An arginine lying close to a glutamate and an aspartate gave this site its character: a charged spot on a face made mostly of strands, with histidines and small hydrophobic residues nearby. The target was a metal ABC transporter ATPase from Paraburkholderia phenazinium, possibly just one domain of it, and the binder was a nanobody. All complexes were computer models, so every outcome was predicted rather than measured.

Target sequence: MGIHMQITYVGFAGSAQIESAAAVQFVRLERFGHAIAGCHLAIEALRERPALLARVSAASADAIGGMFGPRLLFDARLDLIARDGDLVPVEHCMHADPNVAVRTAFDKAERQLECGAVGARH

Starting nanobody: QVQLVESGGGSVQAGGSLRLSCAASGSDLRVYVMGWYRQAPGKQRELVAAIFDTGFTYYADFVKGRFTISRDNAKNTVYLQMNSLKPEDTAVYYCKAFAYSGDVSGSSYQYWGQGTQVTVSS

Predicted starting complex, target first:
């Protein structure tokens, strides 16, 4: 049984680079195909929200100020679809570089799956 | 705080149809996924269908083709149209919302409705 990924972009058009980065990360989840049927990755561009500044790490703040200005972050939301009938949210990740946000979300998903966190907390 | 109220359950003969509704109200939290779950006596609660704020929809394998999830944003309501009902569809159906704050906390929250009974007779 294979697994599938759906990617959705919110607030921007996406890019071939982001698509490729996500596809590379998705390979890491294929070994869990007997536990999950797939995942949905939503990547949202976030702008000028006061709350965003408090969530940004020092390294991310430097990148925002240098590359994109203080106005743009990317939030990578990853939801796993378990074969046993539940959505399993993974802690989402914010970063000024969307490729880093995506990679970090999949790092967390892989750790969660490796730890046997089957069936999200109810 | 998000409050969910399900309606539309009842008794129907096999092959019949029902339309469940889930009206959401309350809180300044951002609801990004709405889902229908069901629990039959003696069984674990299982995902039936989900609709994401991005428009992506997911259906469990056992209901694909018979059920349709939809959203009416003006009424803040999610629907589950259930056709070709079978006795094994008998269960309490729950609406679930996945939400998070748009502020610095970024915390994810899950809210359940109280459930609505669906009974399908042979």
């Amino acid at each position: 049984m294979g697994i599938h990924m759906q990617i959705t972009y919110v607030g921007f058009a996406g890019s071939a680079q982001i698509e490729s980065a996500a596809a590379v990360q998705f390979v890491r989840l294929e070994r869990f195909g007997h536990a999950i049927a797939g995942c949905h990755l939503a990547i949202e561009a976030l702008r000028e929200r006061p709350a965003l500044l408090a969530r940004v790490s020092a390294a991310s703040a430097d990148a925002i100020g240098g590359m994109f200005g203080p106005r743009l972050l990317f939030d990578a939301r990853l939801d796993l679809i378990a074969r046993d009938g539940d959505l399993v949210p993974v802690e989402h990740c914010m970063h000024a570089d969307p490729n880093v946000a995506v990679r970090t979300a999949f790092d967390k998903a892989e750790r969660q799956l490796e730890c046997g966190a089957v069936g999200a907390r109810h | 705080q998000v409050q969910l109220v399900e309606s539309g359950g009842g008794s129907v003969q096999a092959g019949g149809s029902l339309r469940l509704s889930c009206a959401a109200s309350g809180s300044d939290l951002r609801v990004y996924v709405m889902g229908w779950y069901r629990q039959a006596p003696g069984k674990q609660r299982e995902l039936v269908a989900a609709i994401f704020d991005t428009g992506f929809t997911y259906y469990a394998d056992f209901v694909k083709g018979r059920f349709t999830i939809s959203r009416d944003n003006a009424k803040n309501t999610v629907y589950l149209q259930m056709n070709s009902l079978k006795p094994e569809d008998t269960a309490v159906y729950y609406c679930k919302a996945f939400a998070y704050s748009g502020d610095v906390s970024g915390s994810s929250y899950q809210y359940w409705g109280q459930g609505t009974q669906v009974t399908v007779s042979s």

Residues were numbered sequentially along each chain, not by an antibody scheme. The starting binder's CDR1 and CDR2 formed salt bridges and aromatic contacts with the strands, its framework met target Gly85 to Leu87, and its CDR3 reached target Pro89 and His92. Each design made swaps in the running best, initially this nanobody.

The first design combined Tyr32→Phe in CDR1 with Phe56→Leu in CDR2, which presumably made the binder inferior to the running best. Tyr32 had only grazed target Arg77, Asp79 and Pro89, while Phe56 had rested against target Gln6 and His40. The variant could not be placed reliably, so the loss of either the hydroxyl or the ring might have been responsible.

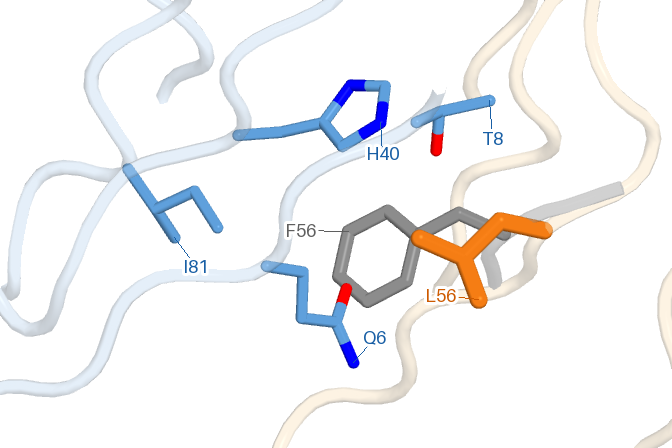
Phe56→Leu near target Gln6, Thr8, His40 and Ile81, with the old side chain gray, the new one orange and target residues blue. The close-ups each come from a single predicted structure, whose polar contacts are dashed; a bond that most other predictions lack is treated as absent in the text.

Relative to the running best, Arg30→Lys in CDR1 with Gly106→Asp in CDR3 seemed to disfavor complex formation in the model. Arg30 had formed a salt bridge with target Glu44, despite the like charge of target Arg77 nearby, and Gly106's backbone had hydrogen-bonded to target His92. No dependable pose emerged. Lysine's shorter reach or an aspartate crowding the backbone contact could each explain the result.

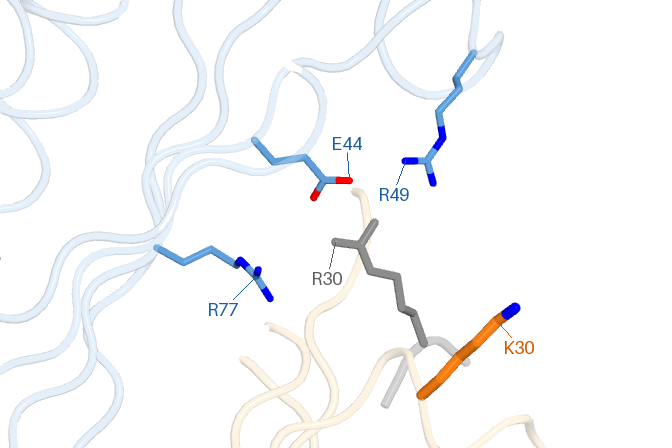
Arg30→Lys, overlaid on the earlier pose, with target Glu44, Arg49 and Arg77.

Asp53→Asn, alone in CDR2, was a predicted affinity-reducing change. Asp53 had made a salt bridge with target Arg77, and the variant's placement was uncertain. Asparagine keeps nearly the same shape without the charge, so the charge was probably what mattered.

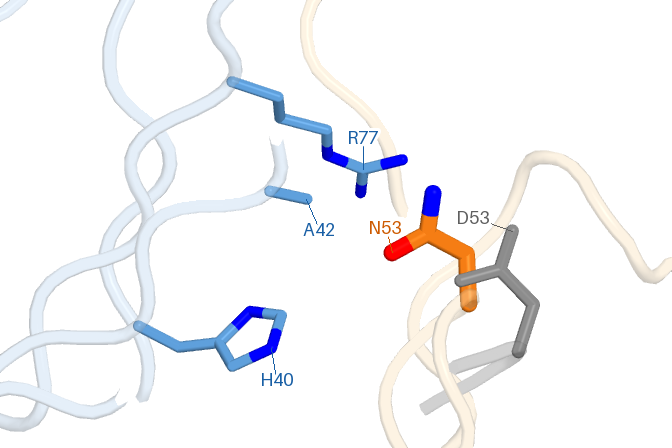
Asp53→Asn with target His40, Ala42 and Arg77.

Modeled next were Gly102→Pro and Ser107→Val in CDR3, and they appeared to enhance binding. Position 102 had no lasting target contact before or after. Val107 brushed target Glu91 and His92, where serine had made no consistent contact, and binder Ser108 now settled against target Pro89. Proline and valine both restrict the backbone and may have steadied the loop. Both swaps were carried forward.

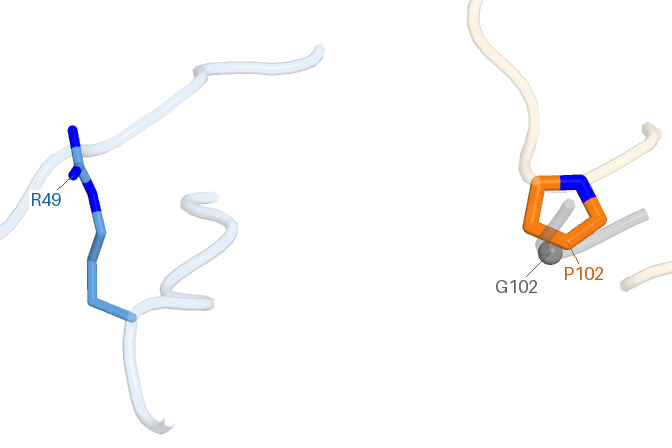
Gly102→Pro with target Arg49.

For Asp53→Ile with Phe98→Tyr in CDR3, the computed call was that binding was sharply down. Isoleucine removed the charge facing target Arg77, while tyrosine added a hydroxyl to a ring that had lain on hydrophobic target Leu87 and Pro89. Either could have been costly, and no trustworthy pose was available to distinguish them.

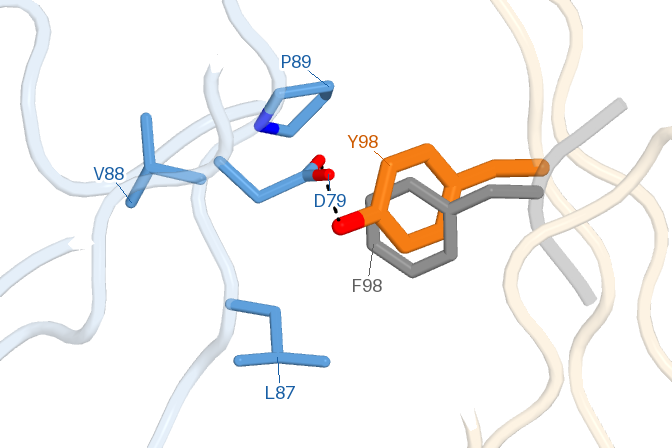
Phe98→Tyr with target Asp79, Leu87, Val88 and Pro89.

According to the prediction, Thr54→Ser with Tyr58→Leu, both in CDR2, made the binder much worse at holding the target. Thr54 had contacted target Thr8, and Tyr58 had covered target Ile81. The variant's pose was unresolved, but both replacements were smaller and may have left too little surface against the strands.

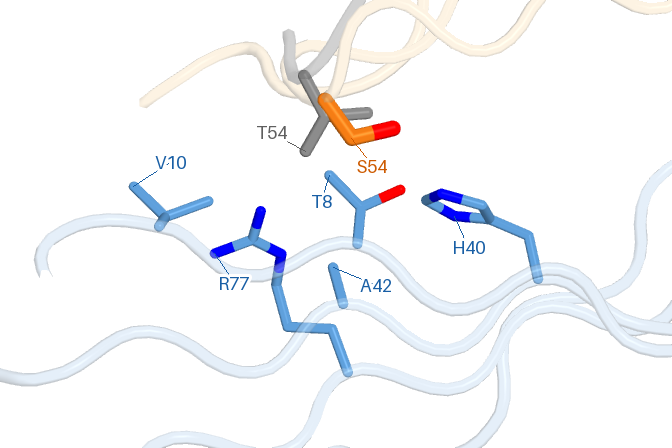
Thr54→Ser, overlaid on the earlier pose, with target Thr8, Val10, His40, Ala42 and Arg77.

In terms of predicted binding, Ser108→Val in CDR3 made the binder far superior to the running best. Serine had touched target Pro89, whereas valine nestled against both Pro89 and His92. Binder Phe98 also gained contact with target Asp79. Two methyl groups likely suited those target rings better than a hydroxyl did. This swap earned the credit alone and was kept.

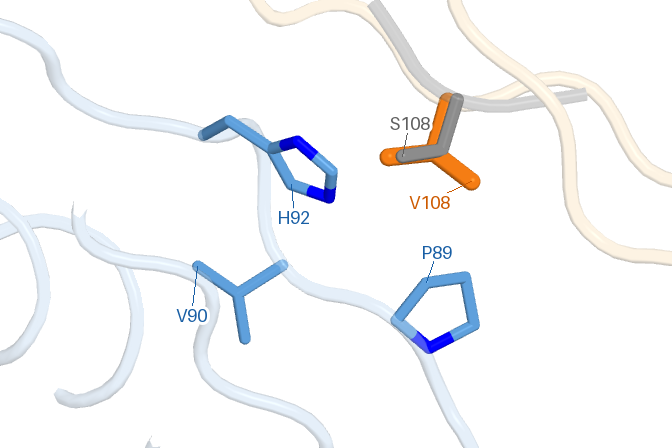
Ser108→Val with target Pro89, Val90 and His92.

Val107→Ser with Gln110→Glu, both in CDR3, seemed to leave modeled complex formation essentially unaffected. Either residue at 107 only skimmed target Glu91. Glu110 gave up glutamine's contact with target Pro89 and binder Phe98 left target Asp79, while binder Thr54 gained target His40. These contacts were perhaps minor or offsetting, and the running best stood.

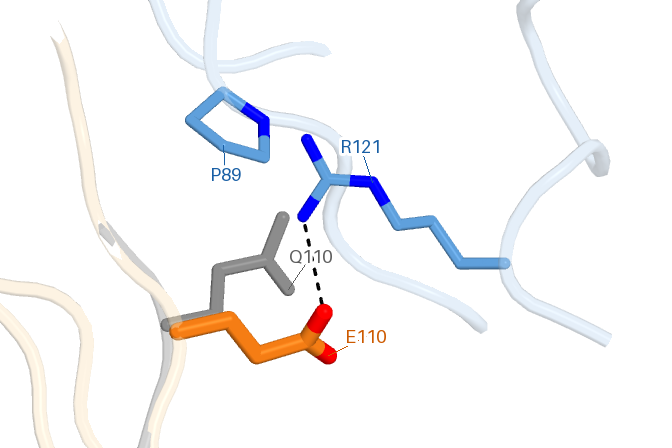
Gln110→Glu with target Pro89 and Arg121.

The variant with Tyr32→Phe and Gly106→Ser was predicted to be strongly affinity-reducing. By now Tyr32 lay against target Asp79 and His92 and hydrogen-bonded to both, but phenylalanine, lacking the hydroxyl, held neither. Ser106 leaned on target Glu91 in place of glycine's backbone-to-backbone hydrogen bond with His92. New hydrogen bonds from binder Ser105's backbone to His92 and from binder Thr54 to target His40 apparently did not compensate. Either swap could have dominated.

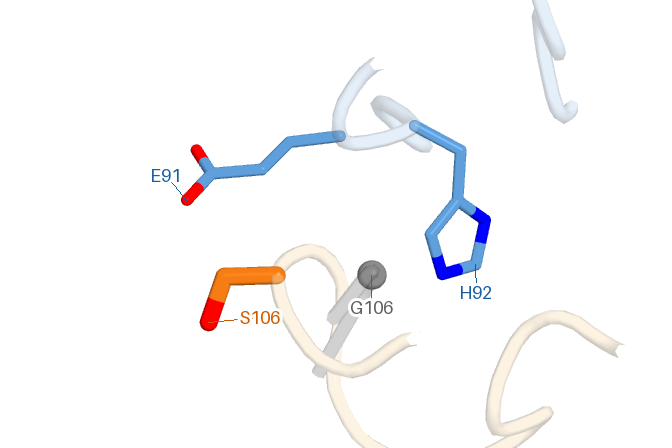
Gly106→Ser with target Glu91 and His92.

Asp53→Tyr with Thr54→His appeared to impair modeled binding severely. Asp53 had paired with target Arg77, though near the like-charged target Glu44, and tyrosine found no stable partner. His54 touched target Val10 instead of Thr8, while binder Phe52 lost target Leu87 and binder Phe98 lost target Asp79. Added bulk may have displaced CDR2, compounding the missing charge.

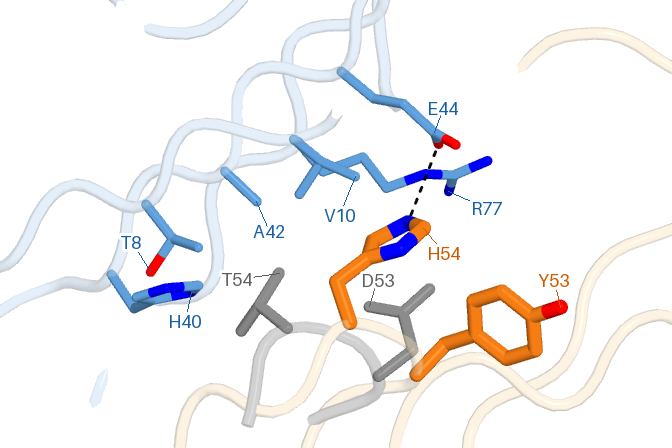
Thr54→His and Asp53→Tyr with target Thr8, Val10, His40, Ala42, Glu44 and Arg77.

The call for Val33→Ala in CDR1 with Val104→Gly in CDR3 was that predicted binding was up. Ala33 gave up a faint contact with target Leu87. Val104 had merely grazed target Arg55, on a helix, but glycine's backbone hydrogen-bonded to it, perhaps through greater conformational freedom. Binder Thr54 gained packing and a hydrogen bond with target His40, and binder Phe56 reached target Ile81, although Phe98 left target Asp79. Both swaps entered the running best.

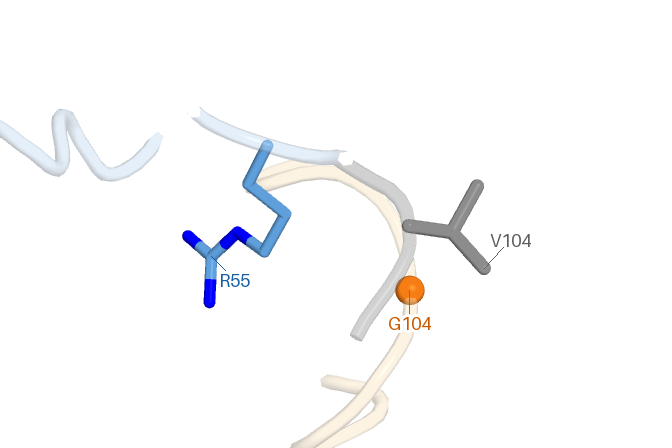
Val104→Gly with target Arg55.

Gly104→Val with Val107→Ser was predicted to make the binder worse at holding the target. Val104 pressed against target Arg55, and its backbone bonded to target His92 instead. Position 107 remained peripheral. Binder Tyr32 shifted its packing from His92 to target Arg77, and binder Ser105 bonded to target Met94's backbone, while binder Phe56 and Asp103 lost target Ile81 and Ala51, respectively. Since Val107→Ser had been tolerated in another pair, losing the glycine was the likelier cause.

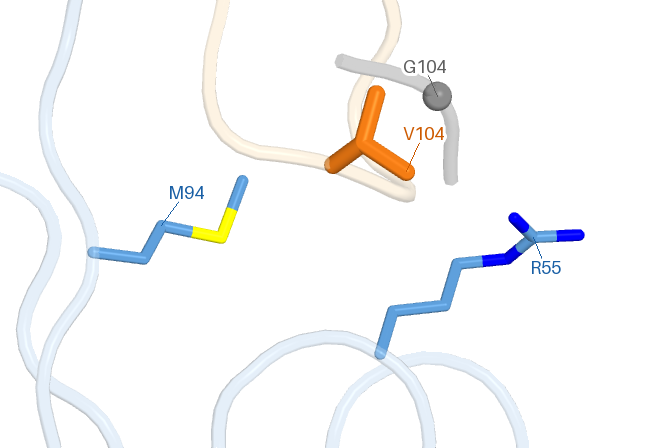
Gly104→Val with target Arg55 and Met94.

Thr54→Ala with Asp103→Asn in CDR3 presumably left the binder on par with the running best, and neither was kept. Ala54 retained target Thr8 but lost His40, and binder Phe56 slipped off target Ile81. Asn103 stayed against target Ala51 and replaced a salt bridge to target Arg49 with a hydrogen bond. Neither Thr54's hydroxyl nor Asp103's charge looked essential, which cast suspicion on Tyr58→Leu in the earlier pairing with Thr54→Ser.

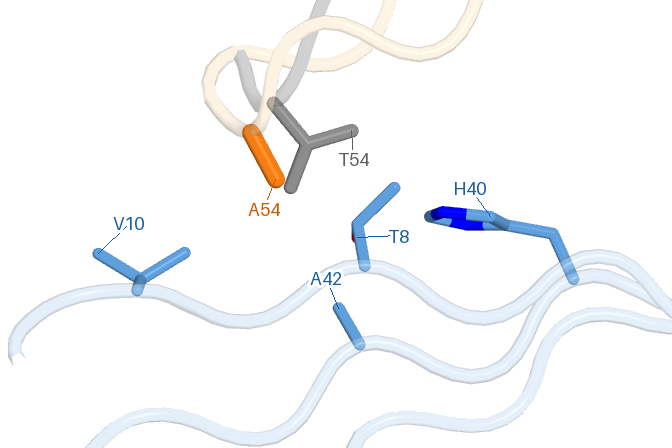
Thr54→Ala with target Thr8, Val10, His40 and Ala42.

Relative to the running best, Phe56→Val with Ser101→Gly in CDR3 seemed to disfavor the modeled complex. Val56 kept target Gln6 and His40 but fell short of Ile81. Position 101 had no regular target contact either way, yet binder Asp103 lost target Arg49 and Ala51, and binder Thr54 lost its hydrogen bond to His40. A smaller side chain at 56, a looser CDR3, or both may have been at fault.

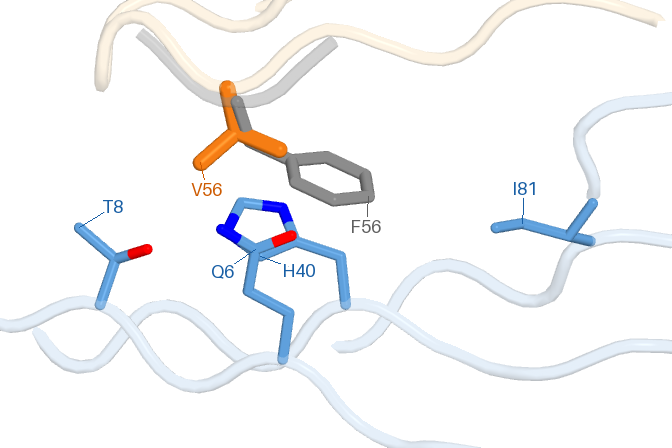
Phe56→Val with target Gln6, Thr8, His40 and Ile81.

Phe98→Leu was a predicted affinity-neutral change and was not carried forward. Leucine covered target Leu87 and Pro89 as phenylalanine had, and binder Lys96 gained a hydrogen bond to Leu87's backbone. This patch apparently needed hydrophobic bulk more than an aromatic ring.

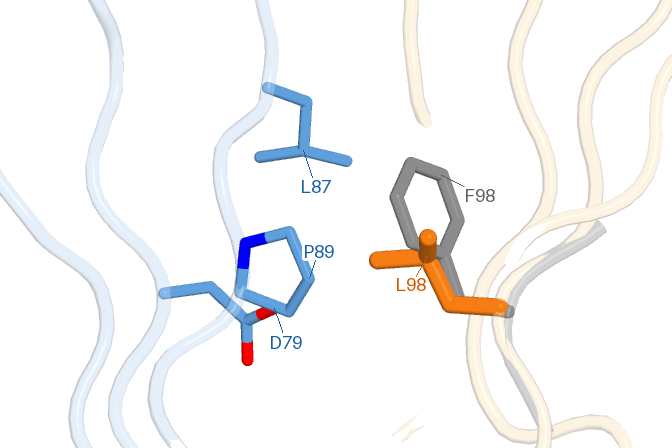
Phe98→Leu with target Asp79, Leu87 and Pro89.

The overall best carried Val33→Ala, Gly102→Pro, Val104→Gly, Ser107→Val and Ser108→Val. Its interface was modeled with confidence, and its predicted binding was far better than the starting nanobody's.

Final nanobody: QVQLVESGGGSVQAGGSLRLSCAASGSDLRVYAMGWYRQAPGKQRELVAAIFDTGFTYYADFVKGRFTISRDNAKNTVYLQMNSLKPEDTAVYYCKAFAYSPDGSGVVYQYWGQGTQVTVSS

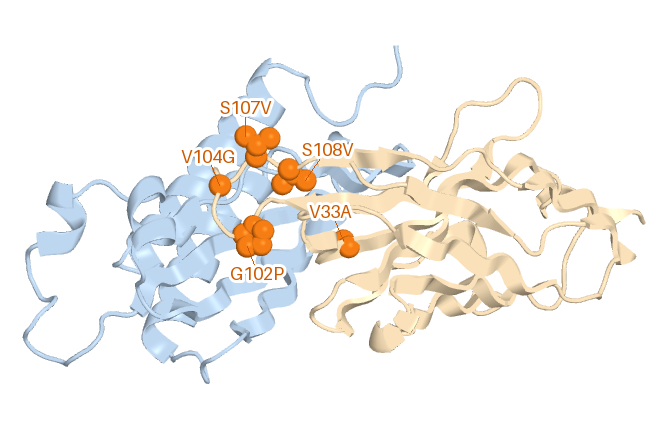
The whole final complex, target pale blue and binder pale orange, with side chains that differ from the start as orange spheres.

The predictions favored hydrophobic cover around target Pro89: valine at binder position 108, the clearest single gain, and phenylalanine or leucine at 98. They also favored retaining binder Tyr32 against target Asp79 and His92, and binder Phe56 and Tyr58 around target Ile81. Glycines at binder positions 104 and 106 seemed suited to backbone bonds with target Arg55 and His92. These aromatic and glycine preferences rested on paired swaps and were less certain.

Charge pairs joined binder Arg30, Lys96 and Asp103 to target Glu44, Asp86 and Arg49, respectively, though the last appeared replaceable. Binder Tyr37, Leu47, Phe52 and Tyr100 added contacts but were never varied. Every design that replaced binder Asp53 fared worse, although its salt bridge to target Arg77 was not among the final model's main contacts. The predictions therefore argued against removing that charge and, more tentatively, against adding bulk at 54, shrinking the CDR2 aromatics or giving the two CDR3 glycines side chains.